Designing a minibinder against a Caudoviricetes tail protein

The target is a tail protein from unclassified Caudoviricetes.

Target sequence: MVQAISPRDVPTQKAKAMPAAVLEIWNNLIAMRYSGSGSAYVDQCDAIAALLPLTPNGNDRQYIFDNGWLDIEPIFRDAGWYVHYDKPGYNETYEPSFTFRAAS

Starting binder sequence: MSLKEKVKRLKELIKEIKKNPDDKEKIRELIEVFISLVARVIRKEDKKEGLSEEEKKLLAEAEKLLEEGSKIVRKNPDFFFEYIEEMKKNQ

In silico complex, binder last:
């Protein structure tokens, strides 16, 4: 039996596209941090710093979050990376970071 | 590297890149110094530590340099393309 699609099944906005320049910055961050051990470790603050110049005023941190420029895990996993995002939990006070490792 | 040393190096790199805009190694170094400098400020904001009066003065004096550095980063989103190709060859 076919049912009508609910409003929750249809996004109210198109998914935001990641600009090519943002992905290039991420590729370069990974390359900058890639060690001989096969891993790249990227602090979130470093990623934000690298992305700020691409914002309309060059200093709009909230624009980065609003546009999902840090939401790269699915993209890089699809490209063949193991990606781990380490975010502090409740009552933790360390800096979030991304680890990229080439999937064997 | 101290914040003061990072600002001094940023100034030197901007001057060198203006003389030779195709110097990929200097552009790479500038981008790294820029990221390190800006990320330090972001980290202090995230930890709610704030900037010291000395740091505020230094960053105010460096405002033009940061604007110039931001323009260079914005123009070079593929700054490590040649570096990435080198990494592929060395595997």

Every structure and every effect on binding described here is predicted by computation rather than measured.

The first mutant, V38S/Q91N, increases predicted affinity. In the binder's second helix, Ser38 lies against target Ala49 just as valine did. At the binder's C-terminus, Gln91 only grazed target Tyr34, whereas the shorter Asn91 hydrogen-bonds to the backbone of Ala31 and rests against Met32. This may anchor the end of the chain, but the whole binder also shifts, so neither change can take sole credit. The mutant becomes the parent sequence.

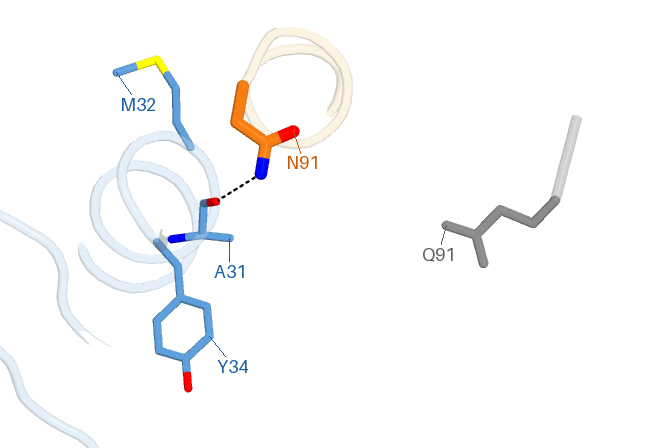
Q91N near target Ala31, Met32 and Tyr34, with the old binder laid onto the new pose; old side chains are gray, new ones orange and target residues blue. These views use one predicted model apiece and draw its polar contacts as dashes; the discussion ignores those that don't recur across predictions.

With E45D/L66N, predicted affinity decreases. Binder Asp45 forms a salt bridge with target Arg61, which the glutamate hardly reached, while Asn66 in the third helix stays as marginal to target Asn59 as leucine was. Farther away, binder Phe80 and Phe81 lose contact with target Leu54. That lost hydrophobic packing may outweigh the new ion pair, and the parent sequence is kept.

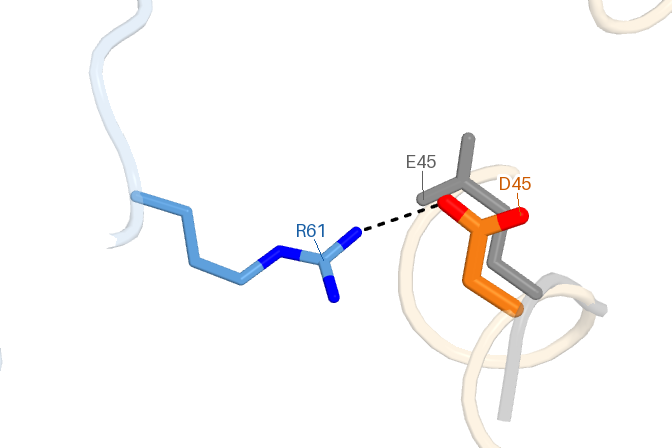
E45D beside target Arg61.

F34I/L66I/K88I leaves predicted affinity about the same. Binder Ile34 gives up the phenylalanine's contact with target Pro53, but Ile66 now meets target Asn59, and Ile88 in the fourth helix touches target Asn28 as well as Ala31. A few neighboring contacts disappear. Gains and losses plausibly cancel, and the changes are not retained.

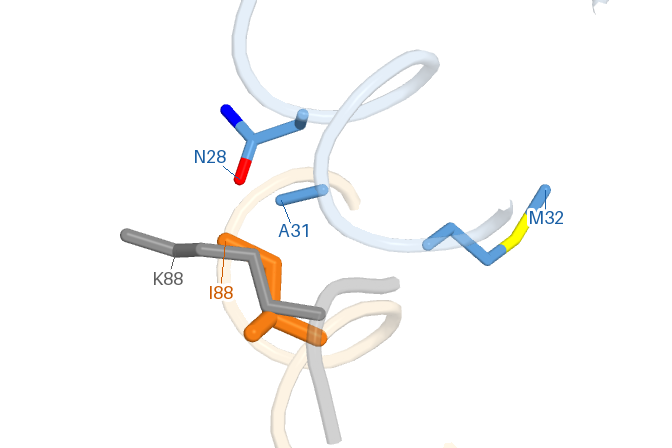
K88I with target Asn28, Ala31 and Met32.

Predicted affinity decreases sharply for R43G/R74K/N91G. In the parent sequence, binder Arg43 forms salt bridges with target Asp43, Asp46 and Glu95, Arg74 hydrogen-bonds to the backbone of target Pro56, and Asn91 holds the backbone of target Ala31. None of the replacements keeps a steady contact, and the binder docks differently. Removing widely separated polar anchors together probably explains the size of the loss, though their individual shares are unknown.

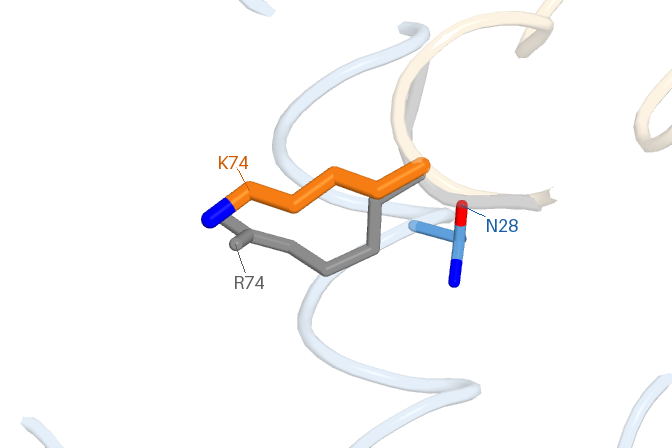
R74K with target Asn28, the old binder laid onto the new pose.

The mutant R74A/F81M also decreases predicted affinity. Alanine cannot reach the target loop of Pro56, Asn57 and Gly58 that binder Arg74 engaged. In the fourth helix, Phe81 lay against target Ala21 and Leu54, whereas the flexible Met81 only brushes Glu24. Either the lost backbone hydrogen bond or the lost aromatic packing could be responsible.

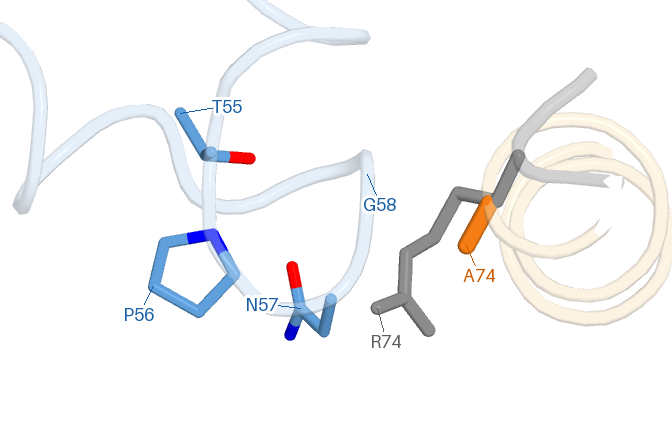
R74A beside target Thr55, Pro56, Asn57 and Gly58.

F34V/I42M makes no appreciable difference to predicted affinity. The small Val34 no longer reaches target Pro53. Binder Met42 keeps the isoleucine's contacts with target Cys45, Ile48 and Arg61 and adds Ala49, although binder Arg43 loses its salt bridge to target Glu95. Methionine appears to be accommodated in this largely nonpolar site, but the parent sequence stands.

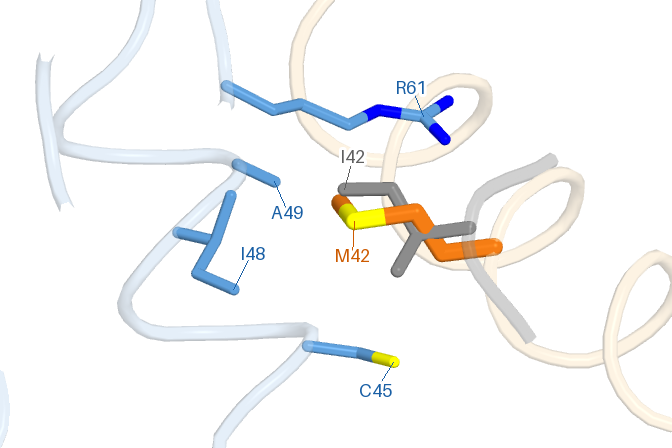
I42M among target Cys45, Ile48, Ala49 and Arg61.

A large decrease in predicted affinity follows I42Y/E45D. The binder can no longer be placed on the target with confidence, so its new contacts cannot be read. Ile42 sat against target Cys45, Ile48 and Arg61, and a rigid tyrosine ring may be too bulky for a site that accepts isoleucine and methionine. Asp45 was also present in an earlier weakened mutant, however, and may contribute.

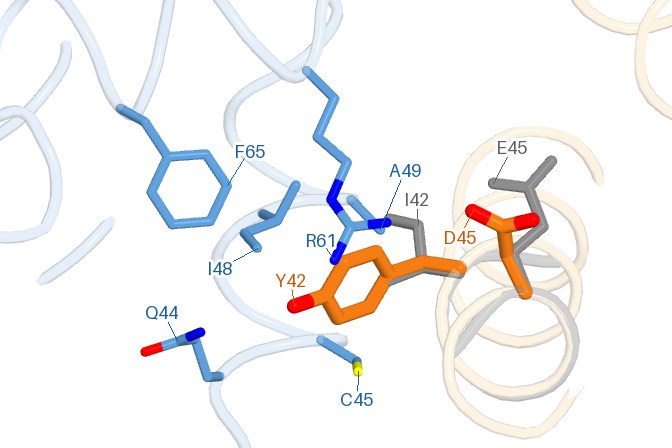
I42Y and E45D laid onto the earlier design's pose, near target Cys45, Ile48, Ala49 and Arg61.

R43K/L66Y decreases predicted affinity. The binder adopts another orientation, in which Lys43 has left the target's acidic cluster and only skims Pro56. Tyr66, replacing a leucine at the fringe of target Asn59, lies loosely near Ala20, Ala21 and Glu24. Lysine preserves the charge but lacks arginine's broad guanidinium group, which may matter here, although the larger ring at 66 could also disturb the fit.

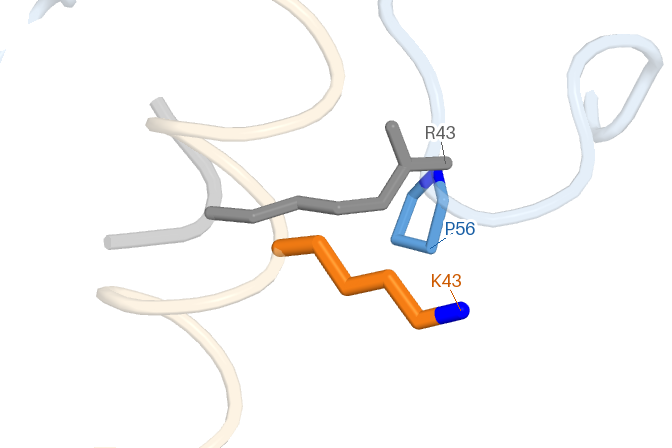
R43K with target Pro56, the old binder laid onto the new pose.

For I42A/K88E, predicted affinity decreases steeply. The binder again settles elsewhere: Ala42 meets target Pro19 and Leu54 instead of Cys45, Ile48 and Arg61, and Glu88 lies faintly against target Ala49, where the lysine had rested on Ala31. Alanine is probably too small to fill the original site, though the charge reversal at 88 is not tested separately.

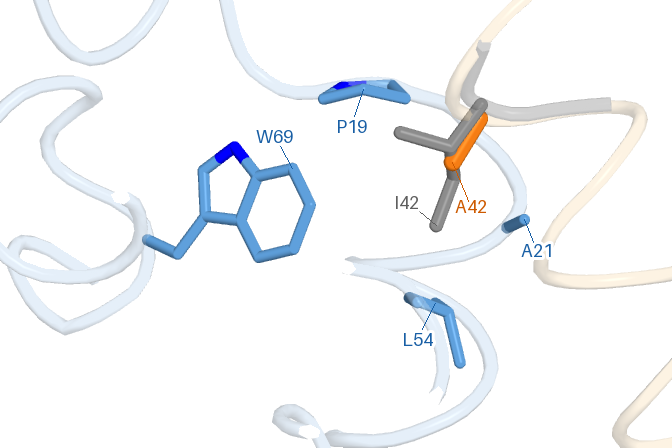
I42A with target Pro19, Ala21, Leu54 and Trp69, the old binder laid onto the new pose.

With E67D/F80Y, predicted affinity increases. Binder Glu67 scarcely met target Asn59, but the shorter Asp67 hydrogen-bonds to it. Tyr80 preserves the phenylalanine's packing against target Ile25, Pro53 and Leu54, and its hydroxyl allows a hydrogen bond to the backbone of Ala50. Both changes add a polar interaction without sacrificing an existing contact, so either or both may help. This mutant becomes the parent sequence.

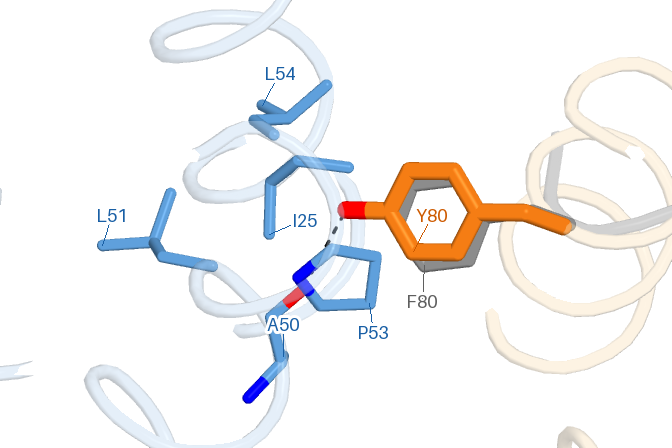
F80Y with target Ile25, Ala50, Leu51, Pro53 and Leu54.

Predicted affinity is essentially unchanged by F34E/E63Q/D67N. Binder Glu34 loses the ring's contacts with target Pro53 and Asn59, Asn67 loses the hydrogen bond to Asn59, and Gln63 trades a glancing contact with target Arg61 for one with Ala20. The binder also docks differently. The contacts do not explain why so little changes, and the mutant is set aside.

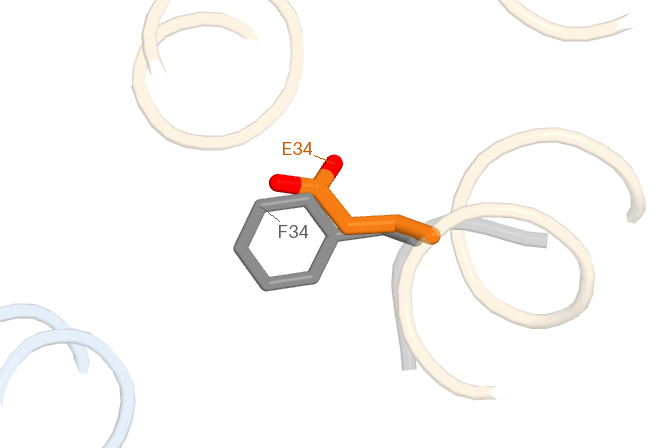
F34E, the old binder laid onto the new pose, with no target residue close enough to be drawn.

The mutant I42M/S70G/E85R increases predicted affinity. Binder Met42 touches the same target residues as the isoleucine it replaces: Cys45, Ile48, Ala49 and Arg61. Gly70 gives up the serine's hydrogen bond to the backbone of target Asn57, while binder Arg74 gains one to the backbone of Pro53. In the fourth helix, Glu85 lay close to the like charge of target Glu24, and Arg85 turns that repulsion into a salt bridge. This reversal is an attractive explanation, but it is not isolated. All three changes enter the parent sequence.

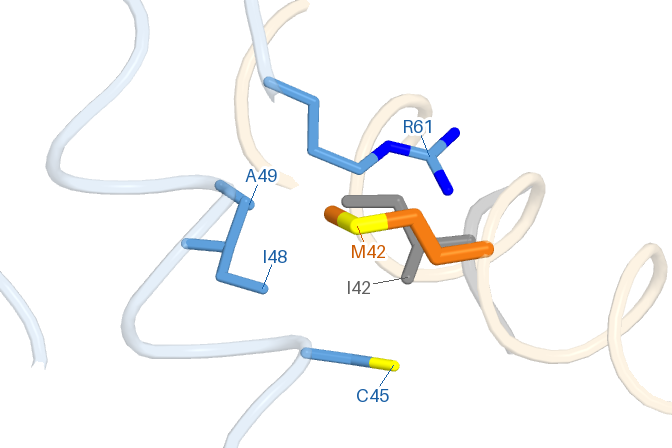
I42M against target Cys45, Ile48, Ala49 and Arg61.

A39R/N91F decreases predicted affinity despite adding contacts. Binder Arg39 forms a salt bridge with target Asp46, which alanine only approached. Phe91 spreads over target Leu29, Met32 and Ala50 and hydrogen-bonds through its backbone to Arg33, replacing the asparagine's bond to the backbone of Met32. Meanwhile binder Ile35 comes away from target Ala49 and Ala50, and binder Asp46 nears the like charge of target Glu95. The larger side chains may disturb the second helix's close fit.

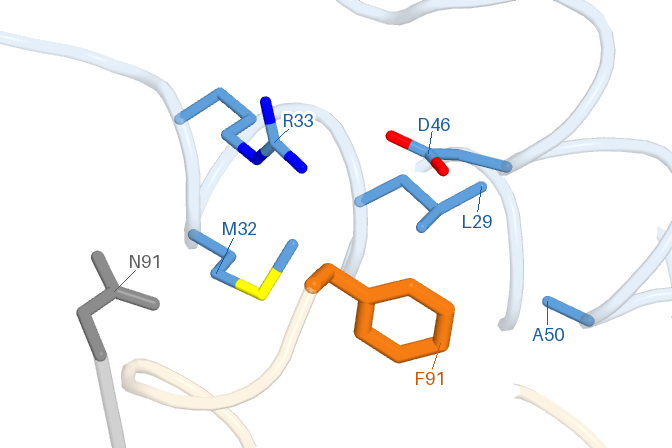
N91F with target Leu29, Met32, Arg33, Asp46 and Ala50, the old binder laid onto the new pose.

Predicted affinity decreases with I35M/R43K/M87W as well. Binder Met35 keeps target Ala50 but loses Ala49. Lys43 still pairs with target Asp43 and Asp46, but not Glu95. Trp87 retains the methionine's contacts with target Leu29 and Met32 and exchanges Asn28 for Ala50, while binder Tyr80 and Ile84 lose target Ile25. The bulky indole may lift the fourth helix, adding to the losses along the second.

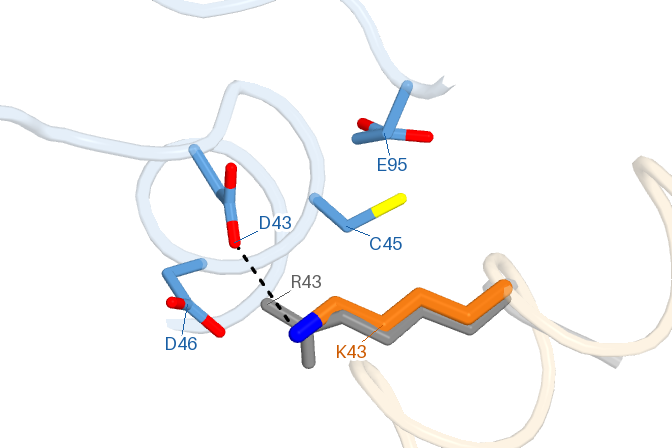
R43K facing target Asp43, Cys45, Asp46 and Glu95.

F34Y/A39K/L66Y greatly decreases predicted affinity, and no reliable bound arrangement emerges. In the parent sequence, binder Phe34 rests against target Leu52 and Pro53, Ala39 lies near Cys45, Asp46 and Ala49, and Leu66 borders Asn59. Every replacement is larger, so crowding is a reasonable guess. A long basic residue at 39 and tyrosine at 66 have each appeared in a weakened mutant before.

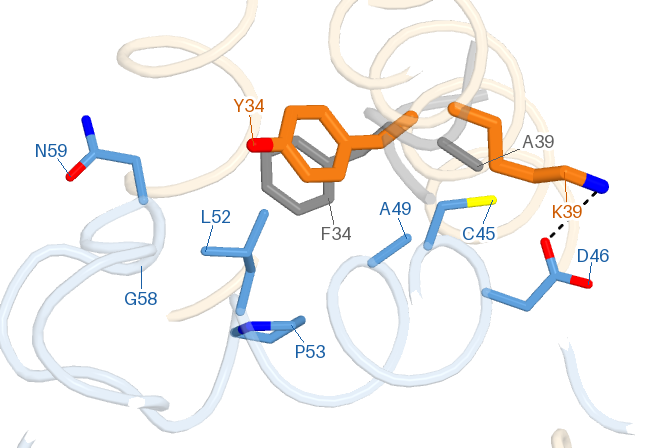
F34Y and A39K near target Cys45, Asp46, Ala49, Leu52 and Pro53.

The conservative pair I35V/R43K decreases predicted affinity. Binder Val35, shorter than isoleucine, holds target Ala49 but loses Ala50. Lys43 again bridges target Asp43 and Asp46, touching Glu95 without pairing with it. Arginine appears better suited to this cluster, but that bridge alone is unlikely to explain the result, since F34V/I42M lost it without penalty. Poorer packing at 35 may share the cost.

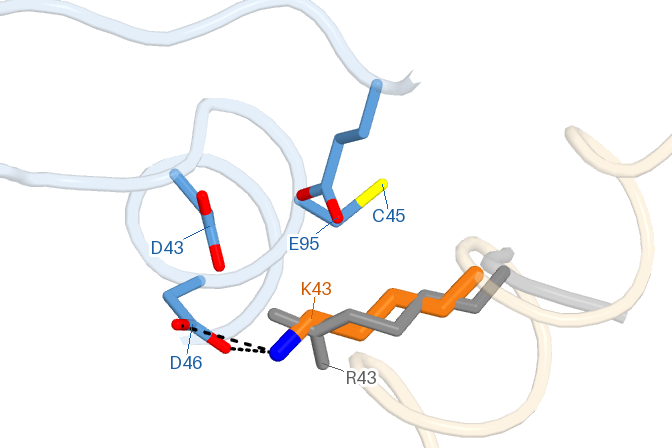
R43K with target Asp43, Cys45, Asp46 and Glu95.

I84V/N91Q has little effect on predicted affinity. Binder Val84 maintains the isoleucine's contacts with target Ile25 and Asn28. Gln91 keeps the asparagine's interactions with target Met32 and adds a hydrogen bond to the backbone of Ala31. Either amide thus seems acceptable in this setting, which cautions against crediting the first mutant's gain to Asn91 alone. The parent sequence is retained.

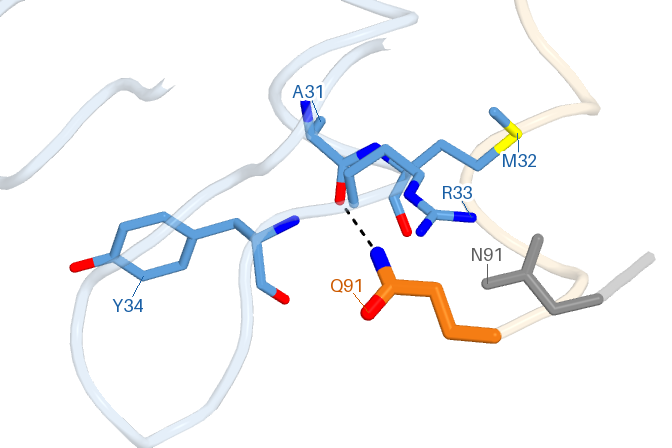
N91Q beside target Ala31, Met32, Arg33 and Tyr34.

The best design is therefore V38S/I42M/E67D/S70G/F80Y/E85R/Q91N. Its predicted affinity is far higher than that of the starting binder, and its interface is modelled with confidence.

Final binder sequence: MSLKEKVKRLKELIKEIKKNPDDKEKIRELIEVFISLSARVMRKEDKKEGLSEEEKKLLAEAEKLLDEGGKIVRKNPDFYFEYIREMKKNN

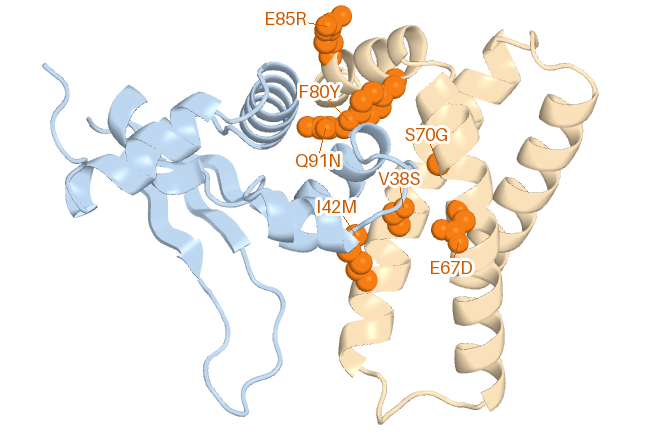
The final complex, with the target pale blue, the binder pale orange and side chains that differ from the start as orange spheres.

The predictions favor a binder that combines close hydrophobic packing with well-placed polar anchors. On the second helix, they favor isoleucine at 35 against target Ala49 and Ala50, small residues at 38 and 39, isoleucine or methionine at 42 against Cys45 and Ile48, and arginine at 43 facing Asp43, Asp46 and Glu95. On the third, they favor arginine at 74 to engage the target backbone from Pro53 to Pro56, with Asp67 and Gly70 accepted nearby. On the fourth, they favor Tyr80 and Phe81 over target Ile25 and Leu54, a medium-sized nonpolar residue at 84, arginine at 85 opposite Glu24 and methionine at 87, followed by an amide at 91 beside Met32. Position 34 tolerates several replacements.

The predictions disfavor replacing binder Arg43 or Arg74, even with lysine, and placing alanine or tyrosine at 42, aspartate at 45, a long basic residue at 39 or tyrosine at 66. Because these changes all came in combinations, each preference is an inference. Across the mutants, a new contact tends to accompany higher predicted affinity only when the existing packing and arginine anchors survive.